# Reading a Helical Binder Against a Carrier Domain, Round by Round

The most distinctive residue at this site is a serine at the start of a target helix. Carrier domains typically bear their phosphopantetheine arm on a serine in an Asp-Ser pair like this one. The target is a carrier domain-containing protein from Myxococcales, and the binder is a 75-residue minibinder. Binding effects here are predicted by scoring computer-generated models of the interface; neither structures nor outcomes are measured.

Target sequence: MAVTRESLLAFLSKRTRADLTKVDDTAALFSSGVVDSFELASLMVWLEKQTGARINPSDITVDNLDSIARILAYASSR

Starting binder: SREERHTRFFKLQHRGMQQNLREAKRDLAEAIARAGTAEEEQRVEDLKERIAILRRFIGLLEEVLAEDAARAAAQ

Predicted structure:
Amino acid sequence: MAVTRESLLAFLSKRTRADLTKVDDTAALFSSGVVDSFELASLMVWLEKQTGARINPSDITVDNLDSIARILAYASSR
Amino acid sequence: SREERHTRFFKLQHRGMQQNLREAKRDLAEAIARAGTAEEEQRVEDLKERIAILRRFIGLLEEVLAEDAARAAAQ
Repeated sequence: MAVTRESLLAFLSKRTRADLTKVDDTAALFSSGVVDSFELASLMVWLEKQTGARINPSDITVDNLDSIARILAYASSR
Repeated sequence: SREERHTRFFKLQHRGMQQNLREAKRDLAEAIARAGTAEEEQRVEDLKERIAILRRFIGLLEEVLAEDAARAAAQ
């Protein structure tokens, strides 16, 4: 299954009370506390399954993971 | 700096994941004590998976933090 905006939103929406359809794609997710730290770990497992690529420690950055837009760009580069 | 923002982000997530792990361990012990229905047994398995994920990623974050500290000490 490919990582798309729709599949990412479906994944995250089950894991936060926030209505992510109203969240700007550039808004901070984890550093703001909108999505909890466990869900960051859960997201990374999900990304590994969807992309087939292992996530390295160096990939765990604000620039790669802290917004919908950044997550989509990161996933597409895998 | 970008490196300082990344280190601050790692520390924030590391602390949050450690708190989540403590809570999940407590919840698992309680769920095991109550398990008797299929729904309650599913909760036990969900909590075990949650703990496994947290332990893996806490370990990854600790590797990053150790590498950052070593790099800072070498400057």

The serine is the target's Ser37. Binder helix 1 runs past it, with Met17 packing on Ser37, Leu40 and Ala41, and Phe9 reaching Phe30, Thr61 and Val62. Binder helix 2 sets Phe57 against the target's Ala41, Met44 and Val45, while Arg56 pairs with the target's Glu48. Each round changes the parent, the best design so far.

## Met17 beside the target's Ser37

True or false: M17L with V64F would boost the binder's affinity for the target.

Prediction: False; affinity goes down, and by a large margin. The parent stays. Met17 packs on the target's Ser37, Leu40 and Ala41, but Leu17 keeps only Ser37. Phe64 still packs on Pro57, as Val64 does. Binder Asn20 also loses its hydrogen bond to Asp36. Leucine's shorter reach may explain the thinner contact, though the two substitutions are not separated.

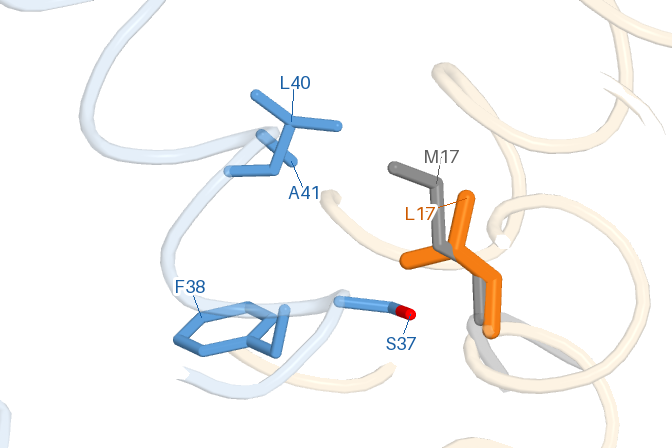
M17L, with the old side chain in gray, the new one in orange and the target's Ser37, Phe38, Leu40 and Ala41 in blue. Only one of the repeated predictions is pictured each time, with dashes for its possible hydrogen bonds; the text follows the consensus of the predictions, so the two can differ.

Does R2K with M17Q reduce the binder's affinity for the target?

Prediction: Yes, it reduces it, so the parent is unchanged. Arg2 forms a salt bridge with the target's Asp63, which Lys2 hardly meets. Gln17 hydrogen-bonds to the backbone of Ser37 and packs on Phe38, but gives up Leu40 and Ala41. A polar side chain is probably a poorer match for those two nonpolar residues. Either substitution could be responsible.

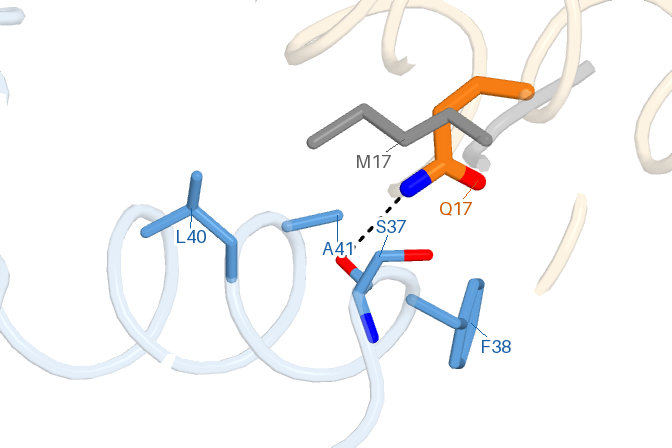
M17Q, shown with the target's Ser37, Phe38, Leu40 and Ala41.

## Positions 13 and 9, near the target's Leu40

I only have budget for variants that improve binding. Does Q13I with R50K qualify?

Prediction: It qualifies; binding goes up. Both substitutions enter the parent. Gln13 hydrogen-bonds to the target's Ser37 and packs on Leu40; Ile13 keeps only the Leu40 contact. Lys50 rests on Phe38 just as Arg50 does. The contact list alone shows no gain, so the reason is a guess: a nonpolar side chain may suit Leu40 better. The pair shares the credit.

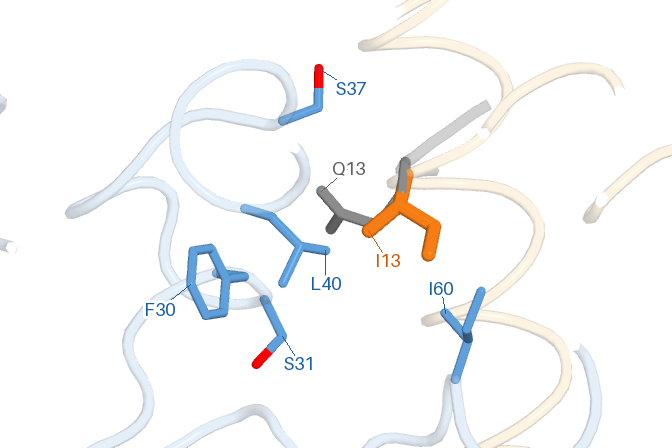
Q13I, shown with the target's Phe30, Ser31, Ser37, Leu40 and Ile60.

Tag the F9L plus I13V variant with one of: better, worse, tie.

Prediction: Worse, and far so. The parent holds. There, Phe9 packs on the target's Thr61, Val62 and Asp66, and Ile13 on Leu40. With both side chains trimmed, the model no longer settles on a reliable arrangement, so there are no new contacts to compare. Lost nonpolar bulk is a plausible cause, but neither substitution is tested alone.

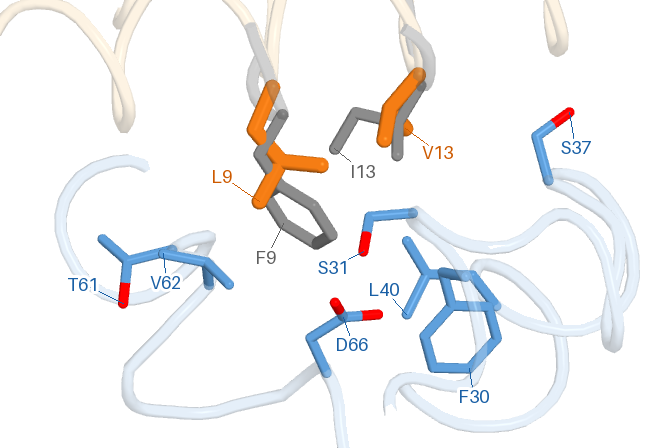
F9L and I13V, laid onto the earlier design's pose, with the target's Phe30, Ser31, Ser37, Leu40, Thr61, Val62 and Asp66.

## Along helix 1: positions 6, 20, 9 and 13

Is binding to the target likely to get worse or better with the H6V variant?

Prediction: Worse, most likely, and the parent keeps His6. That histidine packs on the target's Thr61, whereas Val6 finds no lasting partner. Valine is smaller, which may be why the contact disappears. This substitution is made alone, so the drop belongs to it, at least in this parent.

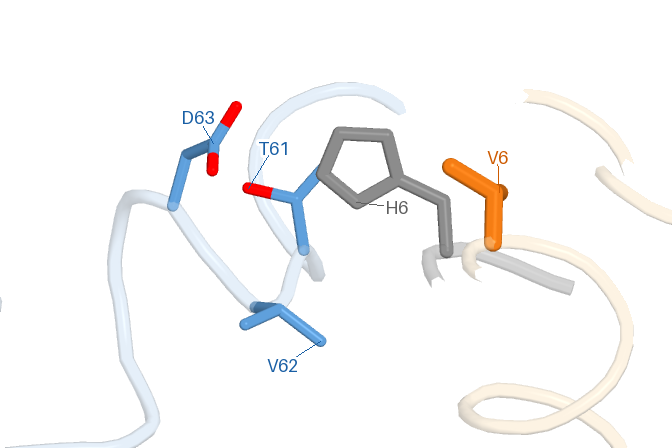
H6V, shown with the target's Thr61, Val62 and Asp63.

Should R5K with N20L be considered a gain-of-binding variant?

Prediction: No, it loses binding, heavily. The parent is kept. Its Asn20 hydrogen-bonds to the target's Ser37 and packs on Phe38; Leu20 retains only the packing. Backbone hydrogen bonds from binder Gly16 and Met17 to Ser37 vanish too. Position 5 has no steady contact either way. Leucine's side chain cannot hydrogen-bond, which probably matters beside this serine.

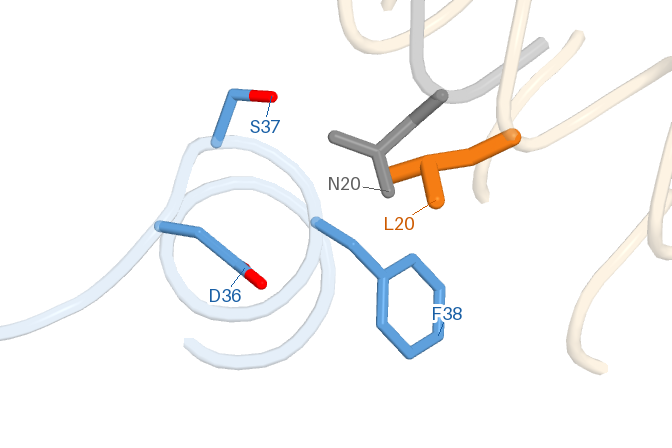
N20L, shown with the target's Asp36, Ser37 and Phe38.

True or false: F9Y, I13R and F57I together would boost the binder's affinity for the target.

Prediction: False; affinity falls a long way, and the parent stands. In it, Phe9 packs on the target's Thr61, Val62 and Asp66, Ile13 on Leu40, and Phe57 on Ala41, Met44 and Val45. The variant yields no dependable complex. Placing a charged arginine near Leu40 is one likely problem, but three changes at once leave the blame shared.

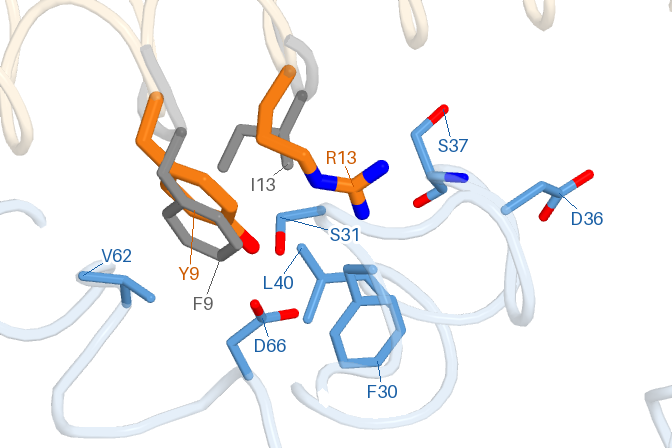
F9Y and I13R, laid onto the earlier design's pose, with the target's Phe30, Ser31, Asp36, Ser37, Leu40, Val62 and Asp66.

Does H6V with I13L and E23Q reduce the binder's affinity for the target?

Prediction: No, it raises it. All three substitutions join the parent. Leu13 packs on the target's Phe30, Ser37 and Leu40, where Ile13 meets only Leu40. Val6 just grazes Val62, and position 23 has no steady contact before or after. Phe9 gains Leu40 and Leu12 gains Phe30, while Asn20 loses Phe38. Since H6V alone is predicted to hurt, the wider nonpolar contact of Leu13 is a reasonable, though unisolated, explanation.

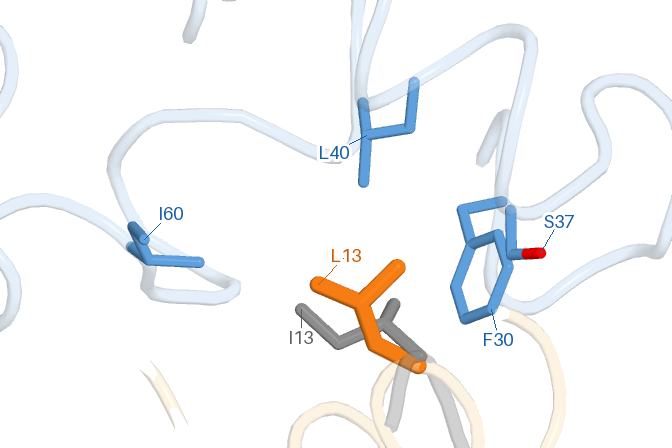
I13L, shown with the target's Phe30, Ser37, Leu40 and Ile60.

I only have budget for variants that improve binding. Does R2T with F9N and K50I qualify?

Prediction: It doesn't; binding goes down steeply. The parent remains. Three anchors change together: Arg2, salt-bridged to the target's Asp63; Phe9, packed on Phe30, Leu40, Thr61, Val62 and Asp66; and Lys50, resting on Phe38. No trustworthy placement emerges. Asparagine is small and polar, so it probably cannot replace Phe9's broad contact, but the other two changes may contribute.

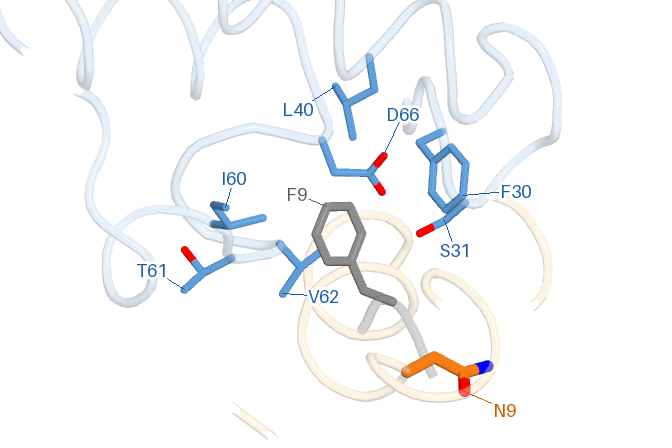
F9N, laid onto the earlier design's pose, with the target's Phe30, Ser31, Leu40, Ile60, Thr61, Val62 and Asp66.

## Arg56 at the target's Glu48, and Met17 again

Tag the R56K variant with one of: better, worse, tie.

Prediction: Worse, by a wide margin, so Arg56 stays in the parent. It forms a salt bridge with the target's Glu48, despite having the like-charged Arg54 nearby. Lysine keeps the positive charge, yet the modelled complex becomes uncertain. Charge alone therefore seems insufficient here; the contacts don't reveal what else arginine supplies.

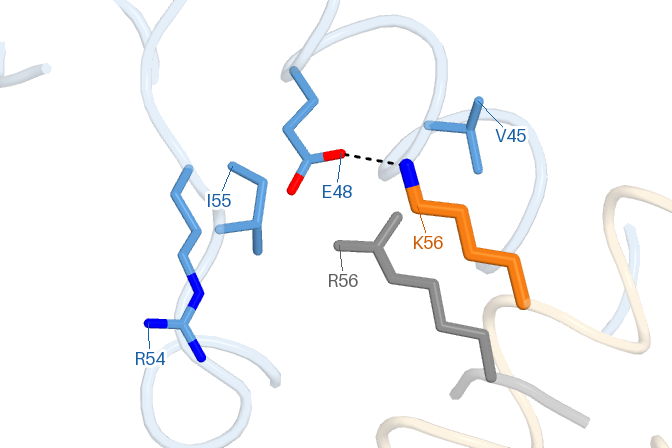
R56K, shown with the target's Val45, Glu48, Arg54 and Ile55.

Can you tell me, please, whether binding to the target gets worse or better with the M17H variant?

Prediction: Worse, most likely, and severely. The parent retains Met17, whose side chain packs on the target's Ser37 and Ala41 while its backbone hydrogen-bonds to Ser37. With His17 the model offers no arrangement worth trusting. Histidine is more polar than methionine, which may suit this packing spot poorly. No other substitution clouds the result.

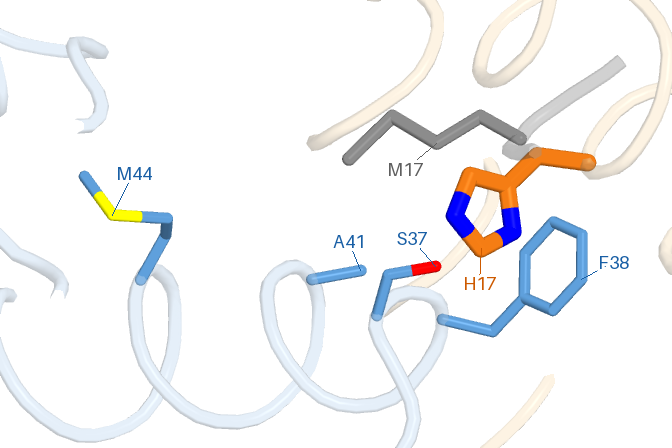
M17H, shown with the target's Ser37, Phe38, Ala41 and Met44.

Should R56E with E63R be considered a gain-of-binding variant?

Prediction: No, it loses binding, again by a lot. The parent is untouched. Arg56 is salt-bridged to the target's Glu48, and Glu63 only brushes Pro57. The altered complex can't be placed with confidence. Glu56 would bring a second negative charge toward Glu48, so repulsion is a likely contributor, though E63R could add to the loss.

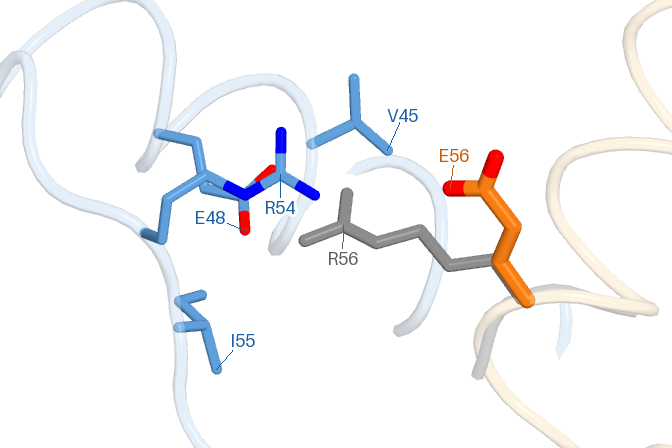
R56E, laid onto the earlier design's pose, with the target's Val45, Glu48, Arg54 and Ile55.

## Phe57 on the target's Ala41, Met44 and Val45

True or false: V6R with F57Y would boost the binder's affinity for the target.

Prediction: False; affinity drops sharply, and the parent carries on. Tyr57 gains hydrogen bonds to the target's Glu48 and to the backbone of Ile55, and packs on Met44, Glu48 and Ile60. It gives up Ala41 and Val45. Arg6 finds no steady contact, and binder Arg2 loses its salt bridge with Asp63. The new polar contacts apparently don't repay those losses, whichever substitution causes them.

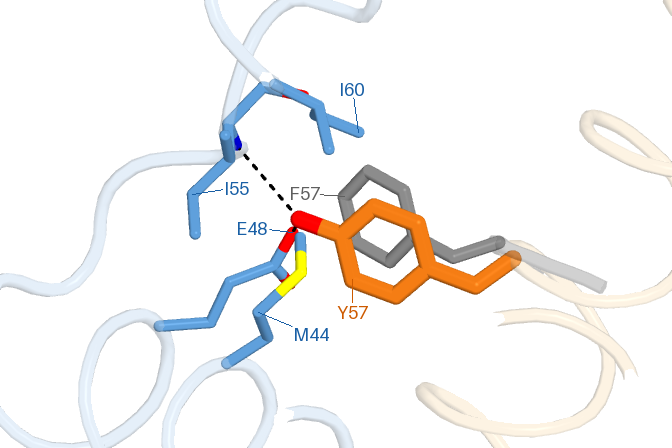
F57Y, with the old binder laid onto the new pose and the target's Met44, Glu48, Ile55 and Ile60.

Does L54F with F57I and E63M reduce the binder's affinity for the target?

Prediction: Yes, it reduces it greatly; the parent stays. There, Leu54 packs on the target's Phe38, Phe57 on Ala41, Met44 and Val45, and Glu63 barely meets Pro57. The variant has no reliable pose. Isoleucine lacks phenylalanine's aromatic ring, which may weaken the Phe57 site, but this trio cannot single out a culprit.

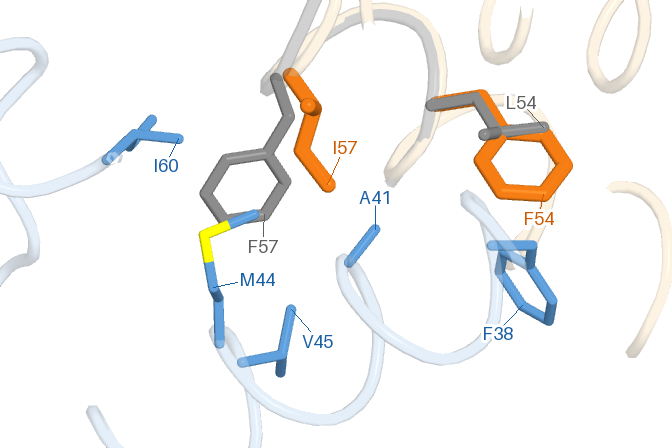
F57I and L54F, laid onto the earlier design's pose, with the target's Phe38, Ala41, Met44, Val45 and Ile60.

## Asn20 and position 10 on helix 1

I only have budget for variants that improve binding. Does N20M qualify?

Prediction: It doesn't; binding goes down, far down. Asn20 remains in the parent, hydrogen-bonded to the target's Ser37. Met20 packs on Phe38 instead, and the whole pose shifts: Phe9 loses Phe30, Leu40 and Thr61, while Phe57 picks up Leu40. Methionine offers packing but not asparagine's hydrogen-bonding amide, a likely reason for the loss.

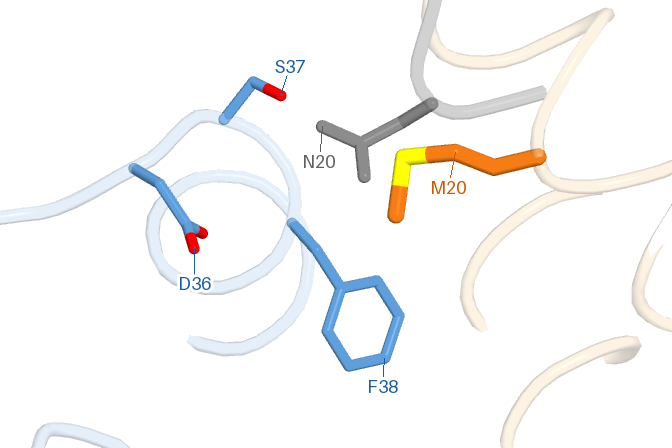
N20M, shown with the target's Asp36, Ser37 and Phe38.

Tag the F10R variant with one of: better, worse, tie.

Prediction: Better, by a large margin, and Arg10 enters the parent. Phe10 has no steady contact in the previous parent. The arginine side chain hydrogen-bonds to the backbone of the target's Ser58 and Ile60, something phenylalanine's ring is not equipped to do in the same way. Val6 now packs on Thr61, and Phe9 adds Ile60. This substitution stands alone, so the predicted gain is its own.

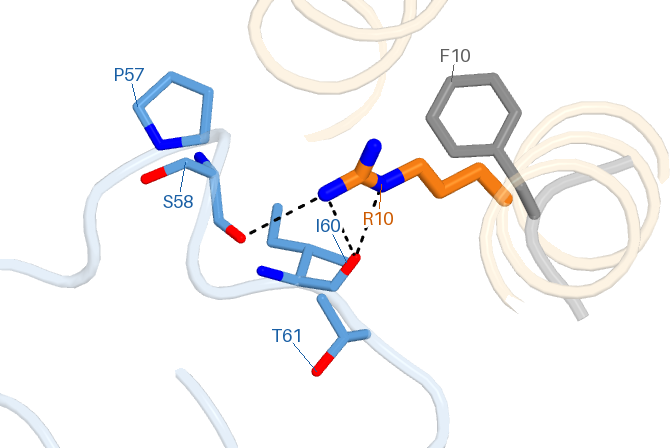
F10R, shown with the target's Pro57, Ser58, Ile60 and Thr61.

The overall best is this last parent, predicted to be far better than the start. It carries H6V, F10R, Q13L, E23Q and R50K.

Final binder: SREERVTRFRKLLHRGMQQNLRQAKRDLAEAIARAGTAEEEQRVEDLKEKIAILRRFIGLLEEVLAEDAARAAAQ

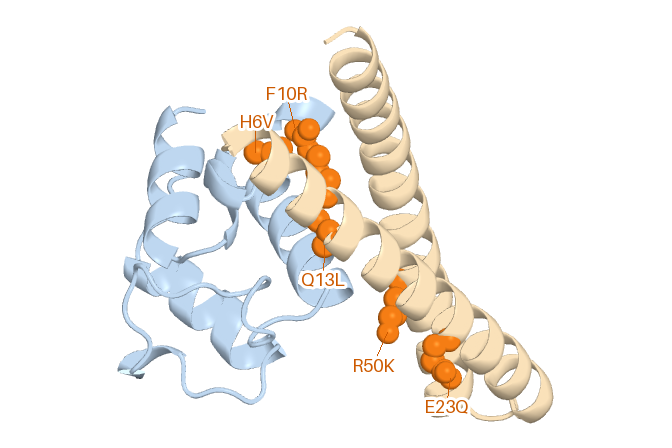
The whole final complex, with the target in pale blue, the binder in pale orange and the side chains that differ from the start as orange spheres.

## What this target wants from a binder

Around the target's Ser37, the predictions favor Asn20, which can hydrogen-bond, and Met17, which packs without a polar side chain. Leucine and methionine both fail at position 20, the latter on its own. Leucine, glutamine and histidine all fail at 17, with histidine the isolated case.

Near Leu40 and Phe30, they favor a nonpolar residue at position 13, with leucine in the best design. Phenylalanine looks best at 9 and 57, since every replacement tried there scores worse, but always in company, so the evidence is indirect.

For charge, they favor Arg56 opposite Glu48; even lysine is predicted to fail. Arg2 opposite Asp63 also looks worth keeping, though its replacements were never isolated. At position 10, a side chain that hydrogen-bonds to the backbone of Ser58 and Ile60 is clearly favored over an idle aromatic ring.

Position 6 depends on its surroundings: valine is predicted to hurt in one parent, yet belongs to an improved combination in another. What to avoid, on these predictions, is removing the polar group facing Ser37, putting a negative charge near Glu48, or trading the broad nonpolar contacts of helix 1 and helix 2 for smaller or more polar side chains.